Biochemist: The target is a protein adenylyltransferase from an unclassified Methanoregula, possibly just one domain of it. What is the site like?

Structural biologist: It spans several helices and a neighbouring strand, mixing hydrophobic side chains with charged ones. Every structure and binding outcome we discuss is computed rather than measured.

Biochemist: The target sequence is: MNNQPHDLPALFRTPERVTLLSIALTRHACTVQQVAGKTGISKGLASQYLALLEREGLLARRDDRTYRVIPSARTAAIKRILNIDRVMAFFKKPAWALGIGMYGSWAEGTNTEESDLDLWVFVQEPPAGTAVAETERTVSRALSVEVHLLVITREKIDGMKKNDEPFYRLFSRQSITLDGESPEAA

Our starting design, a 68-residue minibinder, is: DDDDDKEEKKALAYEVADEVFDDDDDEEYKEFVKAGVKVLSKESDYSKEALKSIAEQAKEIYKATKKQ

Computed backbone of the complex, before any changes:
Amino acid sequence: MNNQPHDLPALFRTPERVTLLSIALTRHACTVQQVAGKTGISKGLASQYLALLEREGLLARRDDRTYRVIPSARTAAIKRILNIDRVMAFFKKPAWALGIGMYGSWAEGTNTEESDLDLWVFVQEPPAGTAVAETERTVSRALSVEVHLLVITREKIDGMKKNDEPFYRLFSRQSITLDGESPEAA
Amino acid sequence: DDDDDKEEKKALAYEVADEVFDDDDDEEYKEFVKAGVKVLSKESDYSKEALKSIAEQAKEIYKATKKQ
């Protein structure tokens, strides 16, 4: 195992490590037993990996043997990568959409296991029928998380700029475009 | 067909990595971020936009790590 801080590929080497990393970085606290139970790896391997994350400065071990996330630009960036990967596995741009993306805590990398997933879809016109609800439900089931799908038309984004500038500024800063057009592109 | 798709995804990942990195970036840093993008874009059907976002986050990780 490489102890050098720039060994990003090693953090993502196996599906088990990616799963463990997601658990460790989104929970308020975790233990070796919880991680081993959730991932199905041995307690020995879970202990070694959590110790690695502590050495890398991503986690801090407490006196009660729990590991807690060290909030930082680095942990937030790692979480954003994990979140993009998780969302792109199940959220595909529908034919009726110009673009898709995410915002909110998952886009900032500040999400916890209790956080809702805020997604957006940029459209020329709102789709007919239940298309938005079906998309929202499909992604929510796949990720086992409550999904809020914001439908953005040109009128909606212009209205945000005019009538809700604080929300628009935050959305503009945090938003990640996952596919297609961004509503921010002019 | 599969081989053509894999080559296109590989080329896209490298194109994205080159777009994100400046000429003044440390060569080791550039290779680290390029390797990270390649690992993360393995079998996924990431769009160019998603790959750009991933590469930018990988660059932020590296910068934050080097400052420590």

The swaps are all in the binder, and each mutant is compared with the running best, initially this design. How does L40I/E49L fare?

Structural biologist: L40, in the binder's second helix, rests against target F12 and I81. E49, in its third, touches target T177 near the like-charged D179. The mutant scores far below the start. No reliable binding arrangement emerges, so neither swap can be singled out.

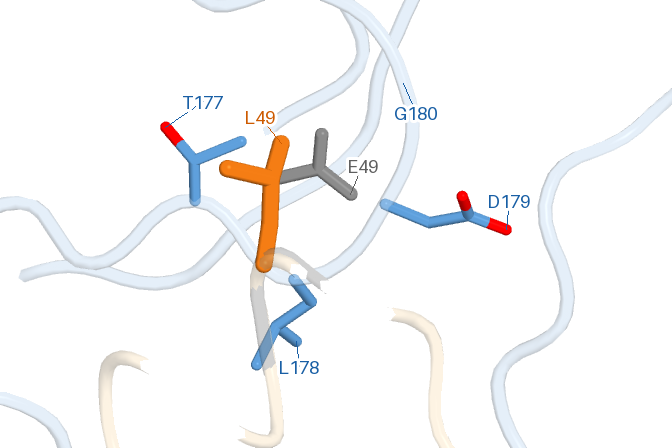
Binder swap E49L near target T177 and D179, with the old side chain gray, the new one orange and target residues blue. Dashes in these pictures mark polar contacts in a single prediction; a bond that most other predictions lack is treated as absent in the text.

Biochemist: What about Q57H?

Structural biologist: Q57, in the third helix, lies against target A77, R80 and I81 and hydrogen-bonds to R80. The swap is predicted to weaken binding. Histidine keeps the hydrogen bond but loses A77, so its flat ring may fit this surface less well.

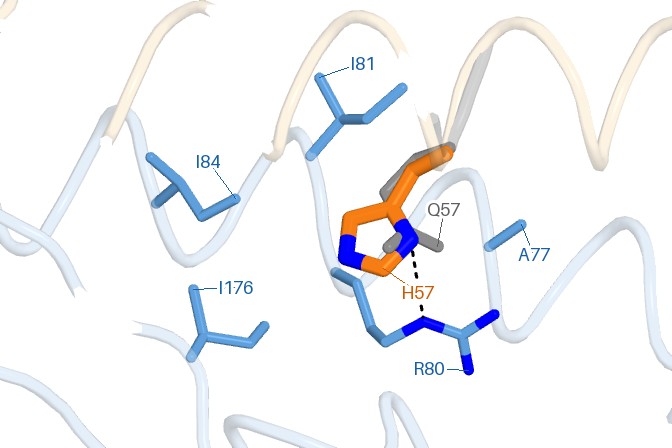
Q57H beside target A77, R80 and I81.

Biochemist: And removing a hydroxyl with Y46F?

Structural biologist: Y46, in the loop between those helices, contacts target D85 and M88 and hydrogen-bonds to D85. This is predicted to be harmless, with no real gain, so we keep tyrosine. Phenylalanine retains the packing, and binder V39 picks up target F12. The hydrogen bond appears dispensable.

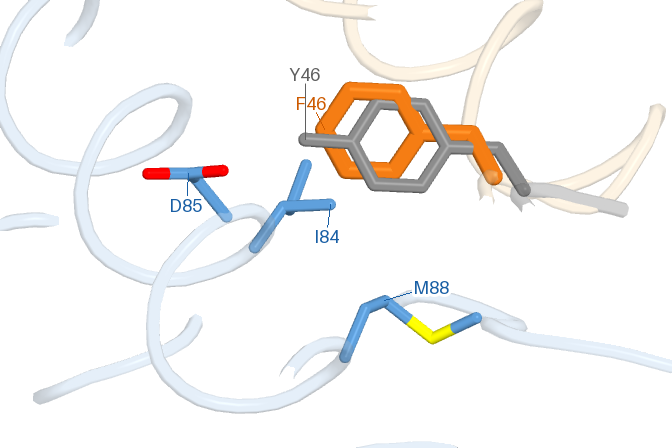
Y46F beside target D85 and M88.

Biochemist: What does G36H do?

Structural biologist: G36, in the second helix, just grazes target L8 and P9. The mutant underperforms badly in silico. The binder docks differently, with histidine hydrogen-bonding to target D164 and touching F167. The original arrangement probably has no room for a ring here.

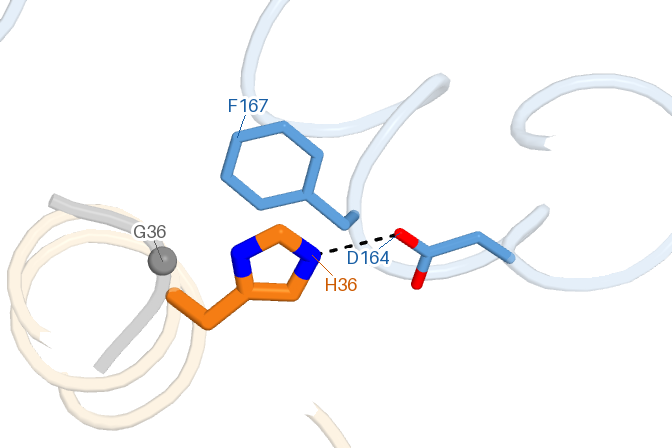
G36H with target D164 and F167.

Biochemist: How about S53D?

Structural biologist: S53, in the third helix, makes only faint contact with target I84 and I176. The swap is predicted to be very harmful, and the binder's placement becomes uncertain. Burying a carboxylate beside hydrophobic side chains would plausibly cost water contacts with nothing to replace them.

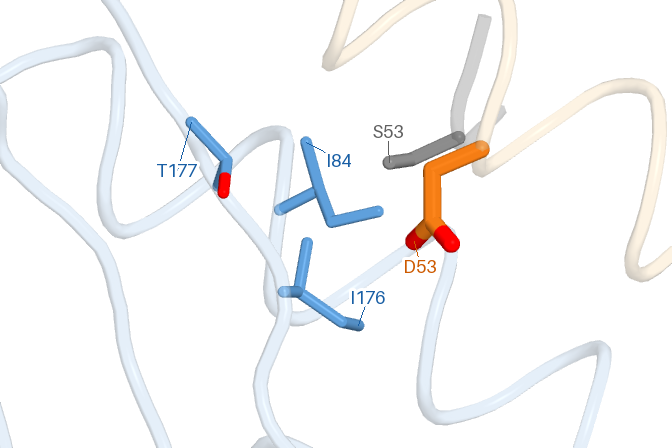
S53D near target I84, I176 and T177.

Biochemist: And E49N/A50M together?

Structural biologist: E49 sits by target T177 and D179, while its helical neighbour A50 touches target M88. The pair is far inferior by the score, with no dependable docking. Methionine might crowd M88, or asparagine might destabilize the helix, but this mutant cannot separate those possibilities.

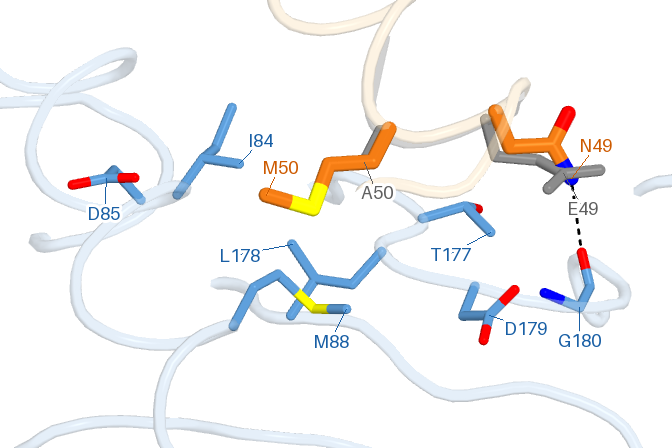
E49N/A50M near target M88, T177 and D179.

Biochemist: Does the isomer swap I54L matter?

Structural biologist: I54, in the third helix, nestles against target I81 and I84. The mutant scores below the running best. Leucine reaches both, but binder Q57 loses target A77. Moving the branch outward from the beta carbon may subtly shift how the helix sits.

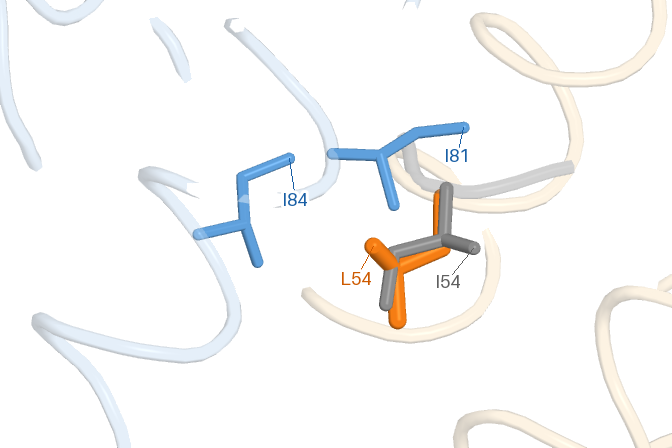
I54L beside target I81 and I84.

Biochemist: And I54W?

Structural biologist: That puts the largest side chain where isoleucine meets target I81 and I84. It is predicted to weaken binding sharply, and no trustworthy complex forms in the prediction. The indole ring is probably too bulky.

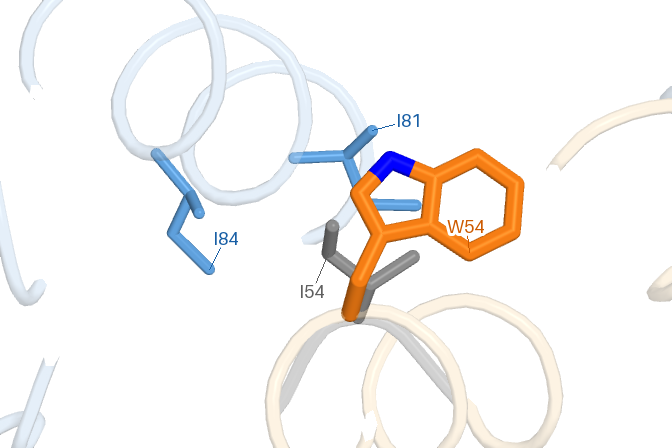
I54W beside target I81 and I84.

Biochemist: What happens with E49Q/A64E?

Structural biologist: E49 is the acid near target T177 and D179; A64, late in the third helix, touches target R74. The mutant scores about level with the running best and is not kept. Q49 contacts target T177, D179 and G180, hydrogen-bonding to the G180 backbone, while E64 touches target A73 and R74. Removing the like charge and adding contacts brings no evident net benefit.

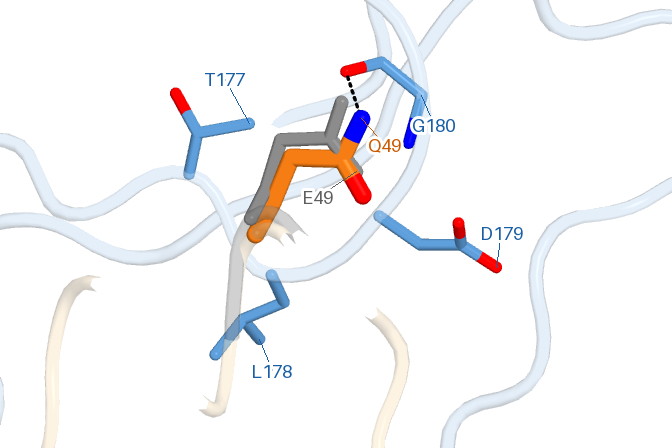
E49Q beside target T177, D179 and G180.

Biochemist: What about the charge reversal E43R?

Structural biologist: E43, at the end of the second helix, has no consistent contact with the target. The swap is predicted to strengthen binding, and this mutant becomes the running best. Arginine lies against target V18 and forms a salt bridge with D85. Its long, positive side chain likely suits an acidic spot that would repel glutamate.

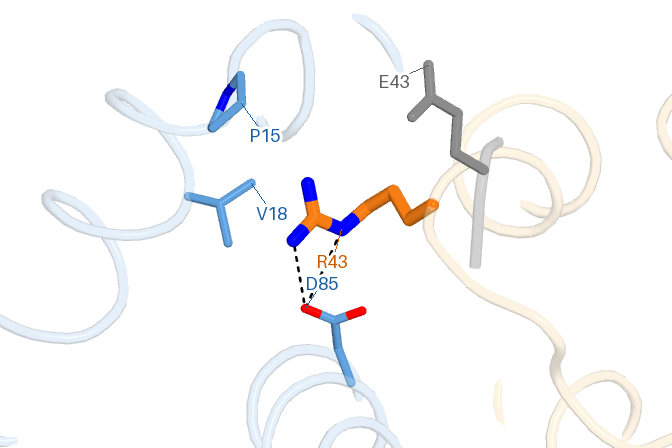
E43R with target P15, V18 and D85.

Biochemist: Building on that, how does S44Q/A64L do?

Structural biologist: S44, in the loop, only brushes target K92, and A64 touches target R74. The mutant outperforms the running best in silico, and both swaps carry forward. Q44 hydrogen-bonds to the side chain and backbone of target D85 and leans on M88, while L64 covers target A73 and R74. Binder V39 also gains target F12, and binder E60 forms a salt bridge with target R80. Longer reach may help at both positions, though the credit cannot be divided.

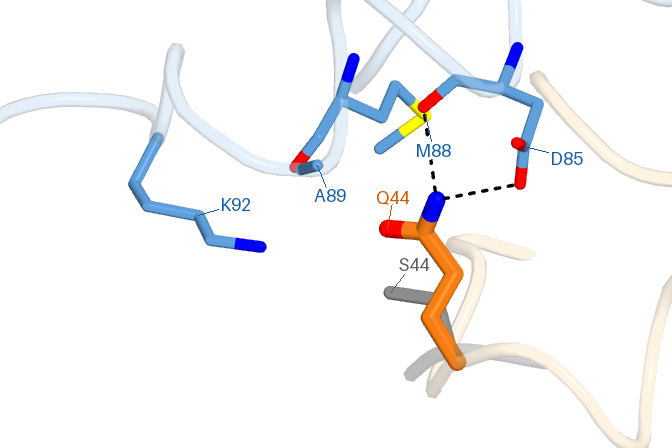
S44Q near target D85, M88 and K92.

Biochemist: And A17Y/S47T?

Structural biologist: A17, in the first helix, makes no lasting target contact. S47, in the loop, touches target D179 and hydrogen-bonds to the backbone of L178. The pair is superior by the score, giving a new running best. T47 keeps those interactions and adds target M88, plausibly through its extra methyl. Y17 stays off the interface, so contacts cannot explain any contribution from it, and neither swap is tested alone.

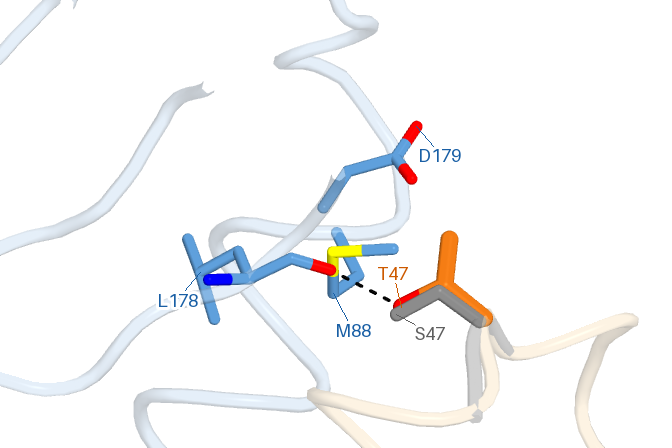
S47T beside target M88, L178 and D179.

Biochemist: What comes of L40H/I61V?

Structural biologist: L40 now touches target F12, I81 and D85, and I61, in the third helix, lies on target A77 and I78. The pair is predicted to be severely harmful. H40 hydrogen-bonds to D85 but loses F12, while V61 keeps its partners. Binder R43 loses packing against D85, and binder Q44 and T47 lose target M88. A polar ring may disturb this hydrophobic patch, although the shorter valine could contribute.

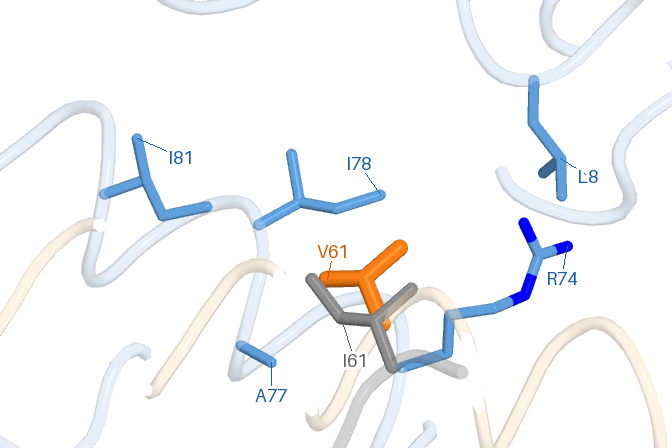
I61V near target A77, I78 and I81.

Biochemist: How about A50L?

Structural biologist: The methyl of A50 sits against target M88. This mutant scores well below the running best. Leucine reaches target I84 and L178 as well, but binder T47 loses M88 and its hydrogen bond to the L178 backbone, and binder Y46 loses packing on target D85. The bulk probably pushes the loop out of place, which would also fit the earlier methionine mutant.

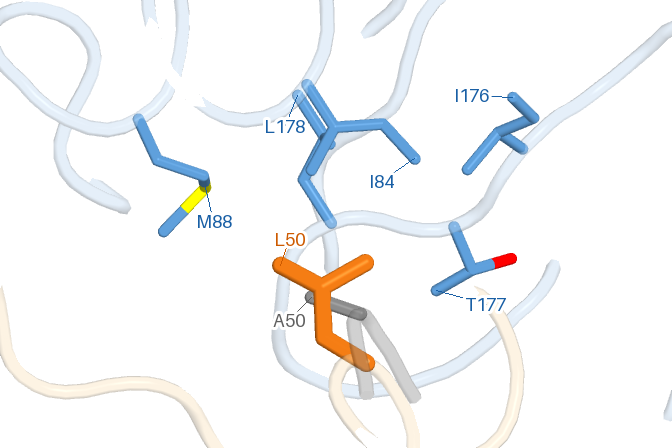
A50L among target I84, M88 and L178.

Biochemist: And I54V/L64M?

Structural biologist: At this stage I54 touches target I84, and L64 touches target A73 and R74. The pair is predicted to be harmless but no improvement, so the running best stands. Both new residues keep those contacts. Valine is beta-branched like isoleucine, which may explain why it seems tolerated where leucine and tryptophan are not.

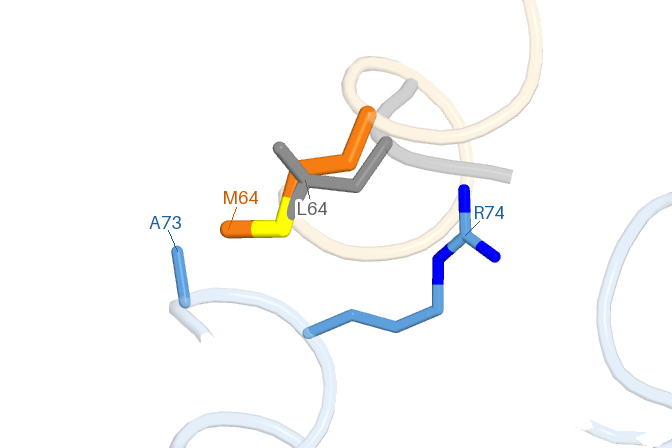
L64M beside target A73 and R74.

Biochemist: What about R43K/Q44H?

Structural biologist: R43 touches target V18 and pairs with D85; Q44 hydrogen-bonds to D85 and contacts target M88. The mutant underperforms by a wide margin in silico. H44 preserves the hydrogen bonds, but K43 has no stable contact. Binder L40 also loses target F12 and I81, and binder V39 loses target P9, despite some gains elsewhere. Lysine may lack the reach and broad charged group of arginine, though histidine could share the blame.

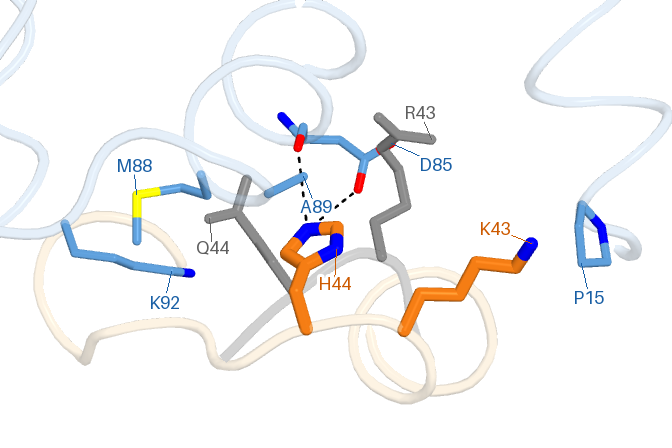
R43K/Q44H near target P15, D85 and M88.

Biochemist: How does Q57I compare?

Structural biologist: Q57 currently touches target R80 and I81, with a hydrogen bond to R80. The swap is predicted to leave binding about unchanged and is not adopted. Isoleucine gives up that bond but adds target A77. Since histidine keeps the bond yet scores lower in the starting design, fit may matter more here than hydrogen bonding.

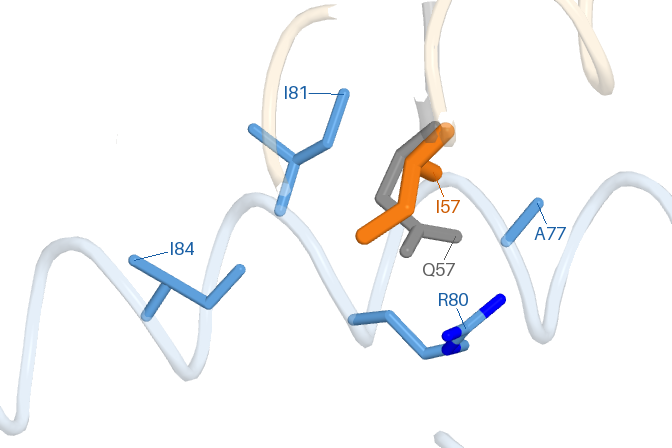
Q57I beside target A77, R80 and I81.

Biochemist: And V39I/L40A?

Structural biologist: V39, in the second helix, rests on target P9 and F12, and L40 on target F12, I81 and D85. This mutant is inferior by the score. I39 keeps its partners, whereas A40 no longer reaches the target consistently. Lost hydrophobic packing is the likely cost, although position 40 is never changed alone.

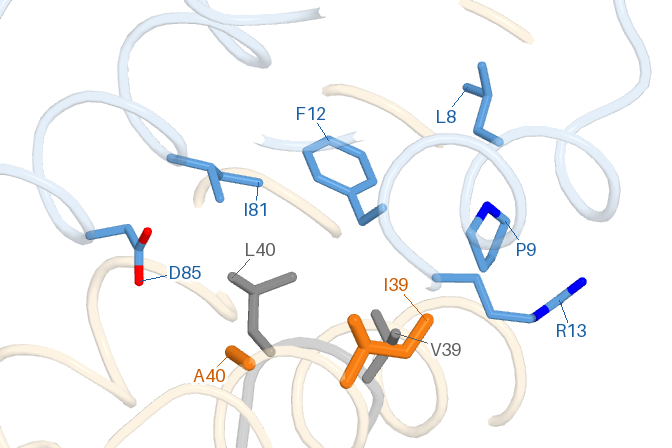
V39I/L40A near target P9, F12 and I81.

Biochemist: Which design comes out best overall?

Structural biologist: The one carrying A17Y/E43R/S44Q/S47T/A64L. It scores far above the start, and its interface is predicted with confidence.

Its sequence is: DDDDDKEEKKALAYEVYDEVFDDDDDEEYKEFVKAGVKVLSKRQDYTKEALKSIAEQAKEIYKLTKKQ

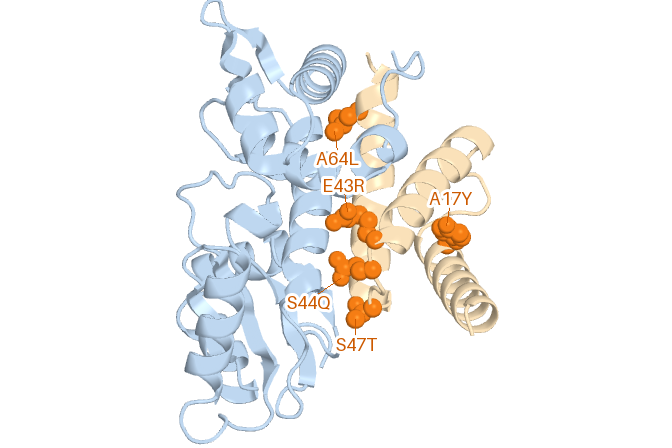
The whole final complex, with the target pale blue, the binder pale orange and side chains that differ from the start as orange spheres.

Biochemist: So what does this target want from a binder?

Structural biologist: The predictions favor close hydrophobic packing with well-placed polar contacts alongside. Binder F32, A35, V39 and L40 cover the patch around target L8, P9 and F12, with leucine preferred at 40. A compact, beta-branched residue at binder 54 meets target I84, while binder I61 and L64 cover target A73, R74, A77 and I78.

Around target D85 and M88, they favor arginine at binder 43, glutamine at 44 and an aromatic ring at 46. Binder T47 offers a hydroxyl to the target's L178 backbone. Near target R80, binder E60 supplies a salt bridge, and either glutamine or isoleucine serves at 57.

They disfavor bulk at binder 36 and 50, an acid at 53, leucine or tryptophan at 54 and histidine at 57. Extra contacts are not predicted to pay when they come at the expense of the loop's grip around target D85, M88 and L178.